Substitutions in a nanobody against a Streptomyces primase/polymerase

The target is a DNA primase/polymerase bifunctional N-terminal domain-containing protein from an unclassified Streptomyces.

Target sequence: MIESTAETAMQWLASAAPDPRACRQQWEDNPFTTVLLPAGLRWDVLLVPGRLGYAVFDLLERRSGAPGPVLADIAGARIGVFVPPGSTEHWPRDVSWTAGLDTWIWVPCPGRAAREAHWLVPPDGNGTLNDPDVVEEVLLEATTPTASPCA

Starting nanobody, numbered sequentially along the chain: QVQLQESGGGLVQAGGSLRLSCAASGTSGLVIMKGWYRQAPGKERELVAGIYSDGSIKYADSVKGRFTISRDNAKNTVYLQMNSLKPEDTAVYYCAVLLPIPEDPNVARLYWGQGTQVTVSS

This is the structural model for those sequences.
Amino acid sequence: MIESTAETAMQWLASAAPDPRACRQQWEDNPFTTVLLPAGLRWDVLLVPGRLGYAVFDLLERRSGAPGPVLADIAGARIGVFVPPGSTEHWPRDVSWTAGLDTWIWVPCPGRAAREAHWLVPPDGNGTLNDPDVVEEVLLEATTPTASPCA
Amino acid sequence: QVQLQESGGGLVQAGGSLRLSCAASGTSGLVIMKGWYRQAPGKERELVAGIYSDGSIKYADSVKGRFTISRDNAKNTVYLQMNSLKPEDTAVYYCAVLLPIPEDPNVARLYWGQGTQVTVSS
Repeated sequence: MIESTAETAMQWLASAAPDPRACRQQWEDNPFTTVLLPAGLRWDVLLVPGRLGYAVFDLLERRSGAPGPVLADIAGARIGVFVPPGSTEHWPRDVSWTAGLDTWIWVPCPGRAAREAHWLVPPDGNGTLNDPDVVEEVLLEATTPTASPCA
Repeated sequence: QVQLQESGGGLVQAGGSLRLSCAASGTSGLVIMKGWYRQAPGKERELVAGIYSDGSIKYADSVKGRFTISRDNAKNTVYLQMNSLKPEDTAVYYCAVLLPIPEDPNVARLYWGQGTQVTVSS
């Protein structure tokens, strides 16, 4: 496969950086590392820790069928769900929090895994993000106790 | 608690020079980046120059060759030498530092000074 969705995804992610060319160059020079990128401009990141984060991801895949970008932040032991900027400002902060304006997160190159982080669902390069209404429903379901487990 | 104090701004004729300084305090631990942003009226704030923890330096394309960022570790101070100034360089210049946050060291936050006005007359 010569054509690469990973290249368009890399360009889209790098467009959030203060110097997009330097960001792309950093990944080209060090393809198995992360780059620190600002949230709050093109996307916010909902950070959901531990087992709750993976439960949220599993539900999101089932509900969405084609979810937007989802990051496994191995170093932070959590899942990052990419959402539109400002879309989660009013959400309760007791189970998760959103990285937004003035907050920066480590982001791996699309199509590559870093020790610190990798993509569960990489960006598509077209600016697709997770639907905040679906993410909210999934988060609520994942945090709600049930009378009996379902496998 | 992070405090940043800029100085050195002012009015200068085109072709002239200014040197900005930023004294930092409350920056315990690793500073990922320290540098300068600017914001002209009606425009978004943009990175001008930054020094990263690995020693690398980045400049905006519009200032390369004219501006030089440097630091004095003994004084915990970062400088921006601005030469060959143009009216387009008129903006509020903000010192900024990027630090891991205490509650979550795998996330970083950008902290800002109050800004110093630079006005370049034609």

All structures and binding effects here are computed, and none was measured in an experiment.

In the binder's CDR3, Asn106 rests against target Ala75 and Gly76 and hydrogen-bonds to the Ala75 backbone, while Arg109 grazes target Asp102 and Thr103. Is Asn106Tyr/Arg109Thr worth making?

Result: Probably not; binding is predicted to fall sharply. The variant cannot be placed reliably on the target. A rigid ring may fit poorly at 106, but either substitution could be responsible.

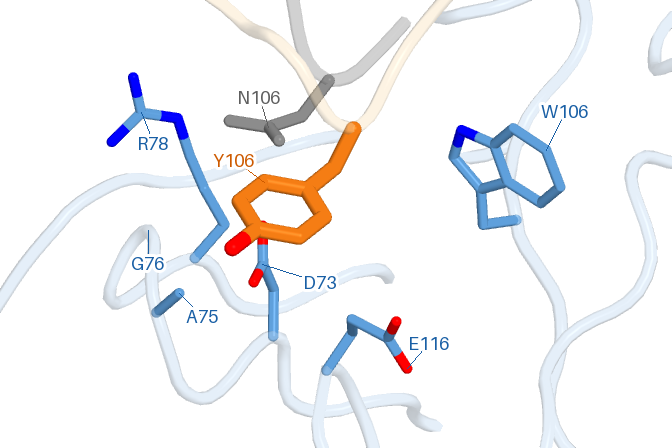
Asn106Tyr near target Asp73, Ala75 and Gly76, with the old side chain gray, the new one orange and target residues blue. In every panel, a dashed line is a polar contact in that particular model; some don't hold up in repeat predictions, and the text doesn't count them.

Val107, also in CDR3, lies against target Trp97. Would you call Val107Trp beneficial, detrimental or neutral?

Result: Strongly detrimental, by prediction. No dependable binding mode emerges, perhaps because the large indole needs more room than this site offers.

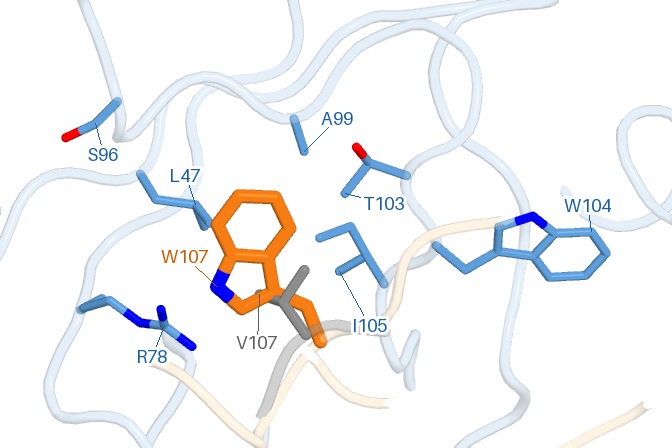
Val107Trp among target Leu47, Arg78, Thr103 and Ile105.

Ile32 in CDR1 meets target Leu36. Does Ile32Lys give better affinity than the parent sequence has?

Result: No, predicted affinity is much poorer, and the modelled complex is uncertain. The likely cost is putting a charge against a leucine, which cannot compensate it for lost water.

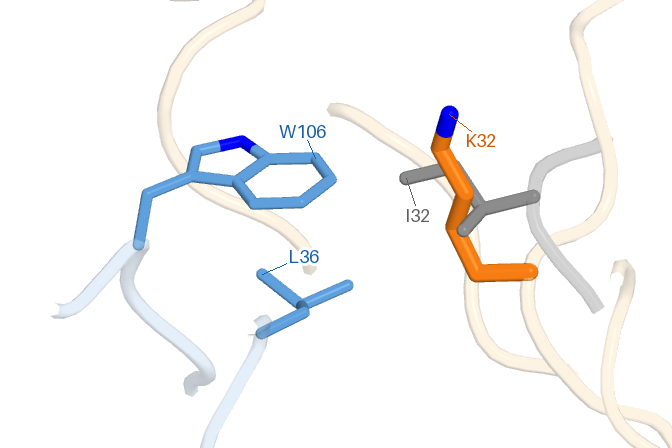
Ile32Lys with target Leu36 and Trp106.

Tyr59 in CDR2 has no steady partner, while Leu98 in CDR3 nestles against target Leu36 and Trp104. Is Tyr59Ser/Leu98Tyr worthwhile?

Result: Probably not; a large loss of binding is predicted, with no trustworthy placement. Tyrosine may crowd the hydrophobic contact at 98, though losing Tyr59 could also matter.

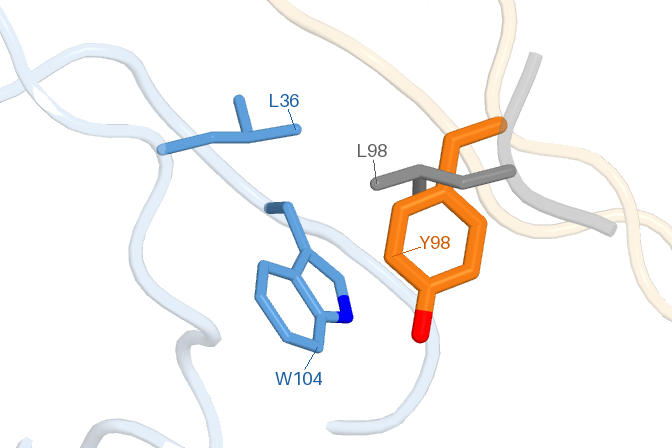
Leu98Tyr beside target Leu36 and Trp104.

Lys58 in CDR2 only brushes target Ala22. Is Lys58Phe beneficial, detrimental or neutral?

Result: Beneficial in the prediction, so this variant becomes the parent sequence. Phe58 lies against target Pro18 and Asp19, and binder Asn106 gains a backbone hydrogen bond with target Trp106. Aromatic rings pair well with proline, which may explain the gain.

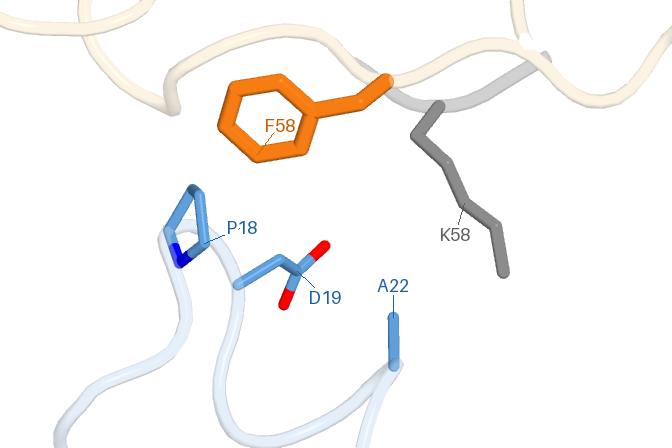
Lys58Phe with target Pro18, Asp19 and Ala22.

Val31 in CDR1 makes no lasting contact. Asn106 now touches target Asp73 and Trp106, besides making that backbone bond. Does Val31Ile/Asn106Gln improve affinity?

Result: Yes, predicted affinity is better, and both substitutions are carried forward. Ile31 still has no steady partner, and Gln106 rests against target Ala75 in place of the earlier contacts. These changes do not explain the gain, and neither substitution can take the credit alone.

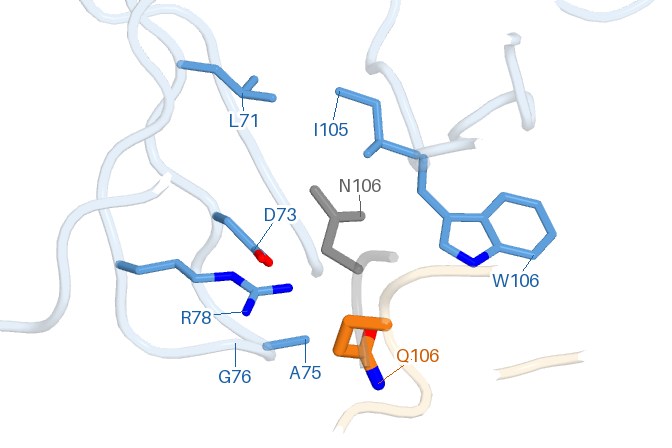
Asn106Gln near target Asp73, Ala75 and Trp106.

Leu110 in CDR3 leans on target Asp102, and their backbones share a hydrogen bond. Is Leu110Arg worth trying?

Result: Probably not; predicted binding drops steeply. Arg110 keeps the backbone bond and reaches target Trp104, but forms no salt bridge with Asp102. Binder Asp104 and Gln106 pick up target Trp97 and Gly76 respectively, while binder Phe58 loses Pro18 and Trp112 loses its packing against Asp102. The long, charged side chain seems to shift how the nanobody sits.

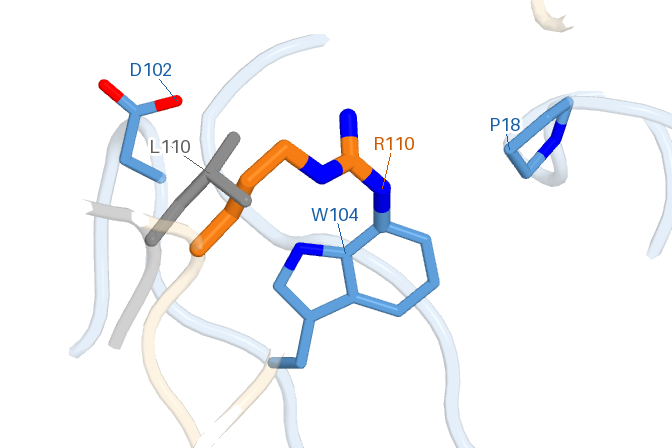
Leu110Arg with target Pro18, Asp102 and Trp104.

Binder Leu98 sits against target Leu36 and Trp104, and Leu110 against target Asp102. Which label suits Leu98Met/Leu110Phe: beneficial, detrimental or neutral?

Result: Detrimental, with a large predicted loss and no credible docking arrangement. Both replacements are hydrophobic, so shape probably matters at one or both sites.

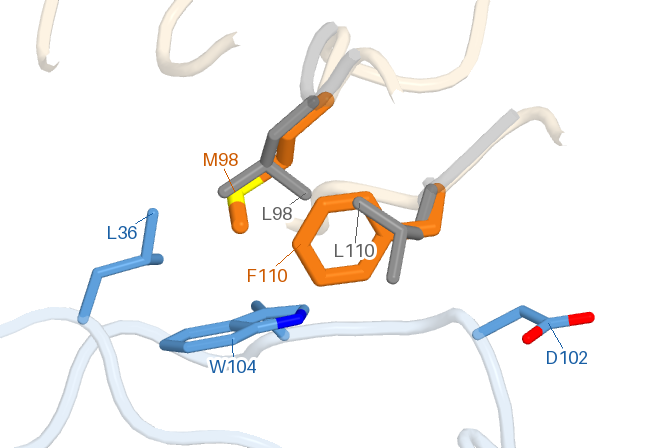
Leu98Met/Leu110Phe with target Leu36, Asp102 and Trp104.

Binder Phe58 covers target Pro18 and Asp19, and Leu98 still meets target Leu36 and Trp104. Does Phe58Trp/Leu98Tyr raise affinity?

Result: No, computed affinity is far poorer, and the nanobody has no convincing position. Both variants containing Tyr98 fare badly, which casts suspicion on that ring, although neither isolates it.

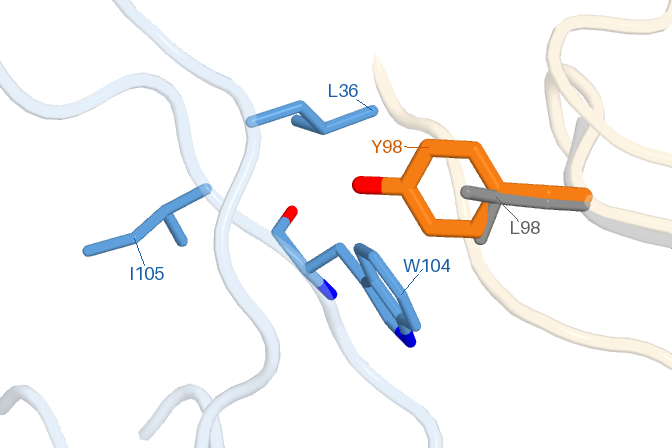
Leu98Tyr, with the variant laid onto the earlier design's pose, near target Leu36, Trp104 and Ile105.

Met33 in CDR1 has no consistent contact with the target. Is Met33Leu worth making?

Result: Probably, yes. A gain in binding is predicted, and Leu33 joins the parent sequence. It only skims target Trp104, too little to explain much; the less flexible side chain might help settle the binder's surface.

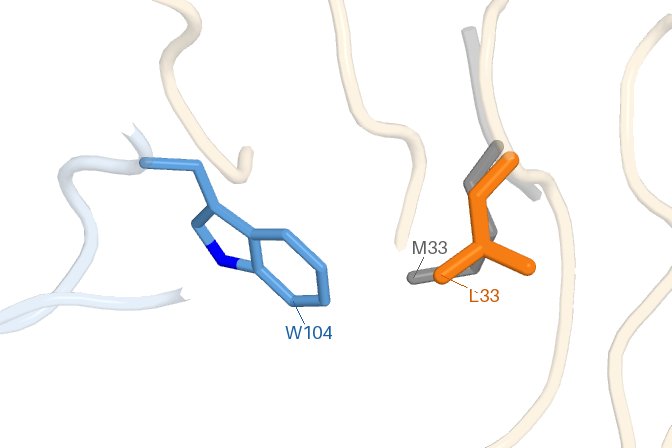
Met33Leu beside target Trp104.

With Leu33 in place, binder Leu110 retains its packing and backbone bond with target Asp102. Is Leu110Arg beneficial, detrimental or neutral in this setting?

Result: Again predicted to be strongly detrimental, and this time the complex cannot be modelled with confidence. A nearby aspartate is apparently not enough to make arginine welcome.

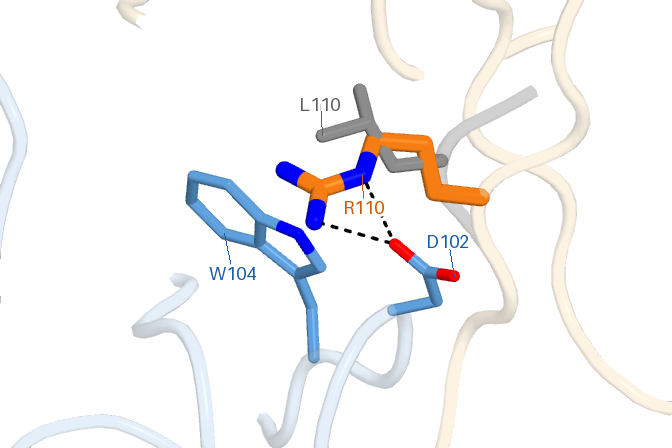
Leu110Arg with target Asp102 and Trp104.

Pro105 in CDR3 makes glancing contact with target Trp106. Does Pro105Ile give better affinity?

Result: No, poorer affinity is expected. Ile105 makes the same faint contact, while neighbouring Gln106 trades target Ala75 for Asp73 and a backbone bond with Trp106. Proline restricts the backbone, so its value may lie in shaping the loop.

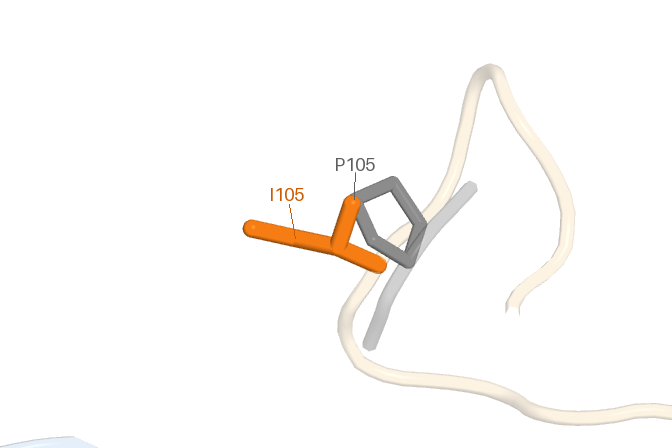
Pro105Ile, with no target residue close enough to be drawn.

Binder Gln106 rests on target Ala75, and Val107 now lightly touches target Leu47, Arg78, Thr103, Trp104 and Ile105. Is Gln106Arg/Val107Leu worthwhile?

Result: Probably, yes. Predicted binding improves, and the parent sequence takes both. Arg106 forms a salt bridge with target Asp73 and lies along Ala75, Trp106 and Glu116. Leu107 settles against target Leu47, Thr103 and Ile105, and binder Arg109 gains a hydrogen bond to Thr103. Charge pairing and fuller hydrophobic packing are both plausible causes, but their shares cannot be separated.

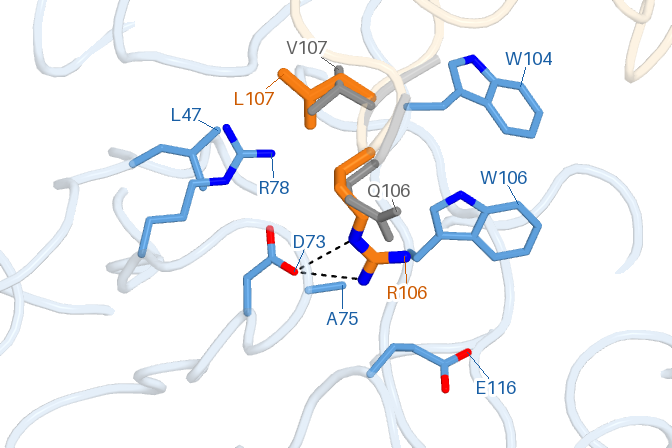
Gln106Arg/Val107Leu among target Leu47, Asp73, Ala75, Trp106 and Glu116.

Ser53 in CDR2 has no regular partner on the target. Is Ser53Ile beneficial, detrimental or neutral?

Result: Neutral by prediction, so Ser53 stays. Ile53 finds no partner either, which probably leaves its extra hydrophobic surface unused. Binder Arg109 loses its hydrogen bond to target Thr103.

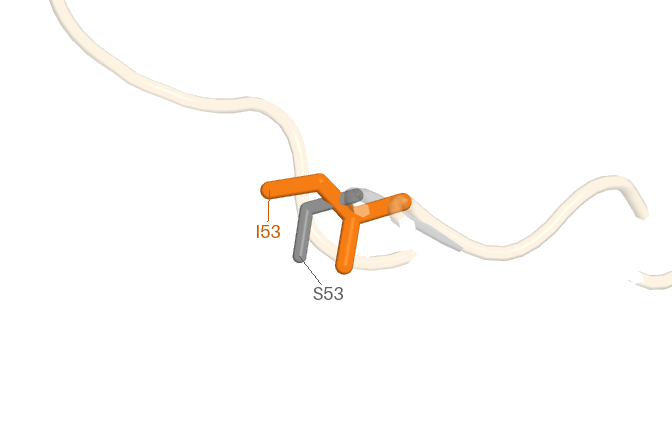
Ser53Ile, with no target residue near enough to show.

In the current parent sequence, Phe58 lies against target Asp19. Does Phe58Tyr improve affinity?

Result: No, predicted affinity is about equal, and Phe58 remains. Tyr58 makes the same contact, so its hydroxyl seems to add nothing. The bond from binder Arg109 to target Thr103 again disappears, suggesting that it contributes little.

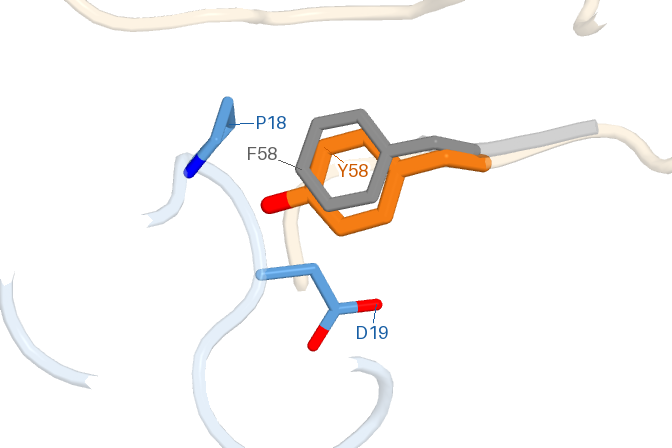
Phe58Tyr with target Pro18 and Asp19.

Tyr52 in CDR2 makes no steady contact with the target. Is Tyr52Trp worth making?

Result: Probably, yes. Stronger binding is predicted, and Trp52 enters the parent sequence. It reaches target Trp104, so the larger ring system likely closes a gap beside a residue that binder Leu98 already touches.

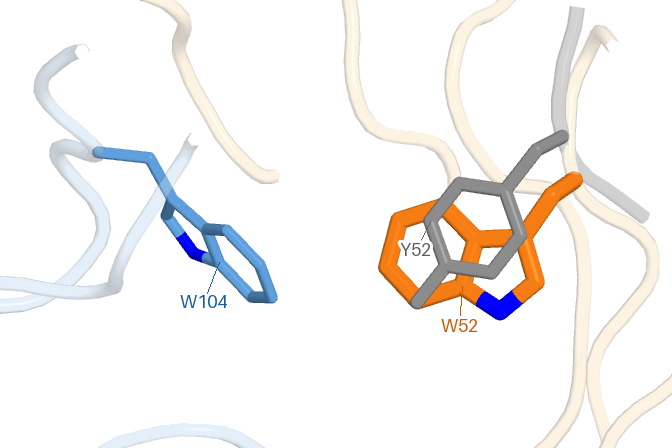
Tyr52Trp beside target Trp104.

Binder Ile32 meets target Leu36, while Leu107 sits against target Leu47, Thr103 and Ile105. Is Ile32Leu/Leu107Phe beneficial, detrimental or neutral?

Result: Detrimental in the computation. Leu32 still meets Leu36, and Phe107 keeps the old partners while adding target Arg78 and Trp97. More contacts need not mean a better fit: the ring may crowd this site, as tryptophan seemed to, though the changed branching at 32 could also be at fault.

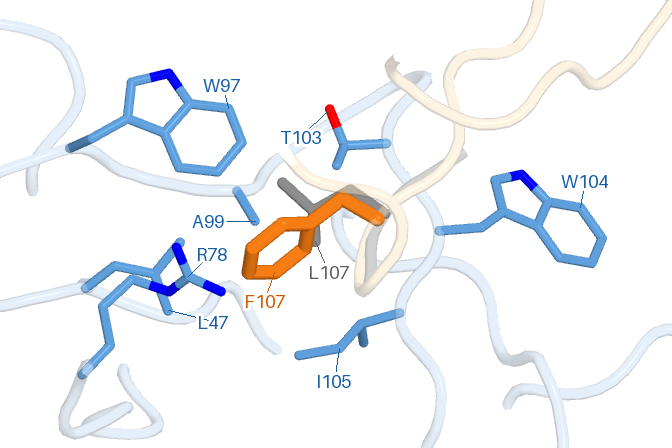
Leu107Phe among target Leu47, Arg78, Trp97, Thr103 and Ile105.

Binder Leu33 grazes target Trp104. Binder Arg106 forms a salt bridge with target Asp73, touches Ala75 and hydrogen-bonds to the Trp106 backbone. Does Leu33Tyr/Arg106Leu give better affinity?

Result: No, modelled affinity is poorer. Tyr33 presses more fully against Trp104, and Leu106 touches target Asp73, Ile105 and Trp106 while keeping the bond between backbones. However, the salt bridge is gone, and binder Asp104 now sits close to the similarly charged Asp73. That less favorable charge balance is a likely cause, although Tyr33 may contribute.

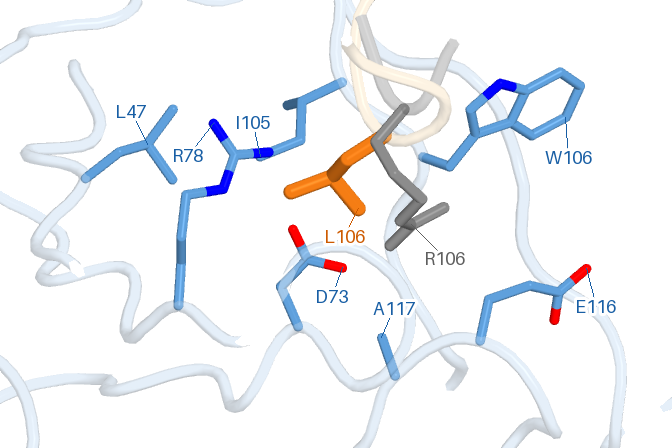
Arg106Leu near target Asp73, Ile105, Trp106 and Glu116.

The best design overall is the parent sequence reached with Tyr52Trp. Relative to the start it carries Val31Ile/Met33Leu/Tyr52Trp/Lys58Phe/Asn106Arg/Val107Leu, and it is predicted to bind far better, with a confidently modelled interface.

Final sequence: QVQLQESGGGLVQAGGSLRLSCAASGTSGLIILKGWYRQAPGKERELVAGIWSDGSIFYADSVKGRFTISRDNAKNTVYLQMNSLKPEDTAVYYCAVLLPIPEDPRLARLYWGQGTQVTVSS

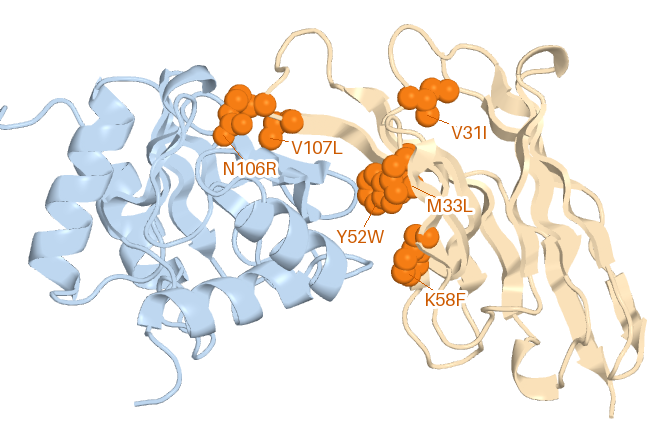
The whole final complex, with the target pale blue, the binder pale orange and the side chains that differ from the start as orange spheres.

What does this target want from a binder? The predictions favor a CDR3 that runs alongside the target's Asp102 to Trp106 stretch, with backbone hydrogen bonds from binder Arg106 to Trp106, Ala108 to Trp104 and Leu110 to Asp102. Framework Trp112 adds another hydrogen bond to Asp102. Charges pair up nearby, binder Arg106 with target Asp73 and binder Asp104 with target Arg78. Framework Asp61 also pairs with target Arg21, although binder Lys64 brings a like charge close to it.

For packing, the predictions favor branched aliphatic side chains: binder Ile32 and Leu98 against target Leu36, Leu107 against target Leu47 and Ile105, and Leu110 against Asp102. Aromatic rings suit binder position 52, where tryptophan reaches target Trp104, and position 58, where phenylalanine or tyrosine serves near target Pro18 and Asp19. Behind these contacts, binder Leu33 and Pro105 are preferred, perhaps for structural reasons.

The clearest predicted losses come from lysine at binder position 32, tryptophan at 107 and arginine at 110. Replacing Leu98, or putting tyrosine or leucine at 106, also looks risky, though those substitutions appear only alongside others. Overall, the predictions favor adding bulk where a gap can be closed and preserving the fit where side chains already meet.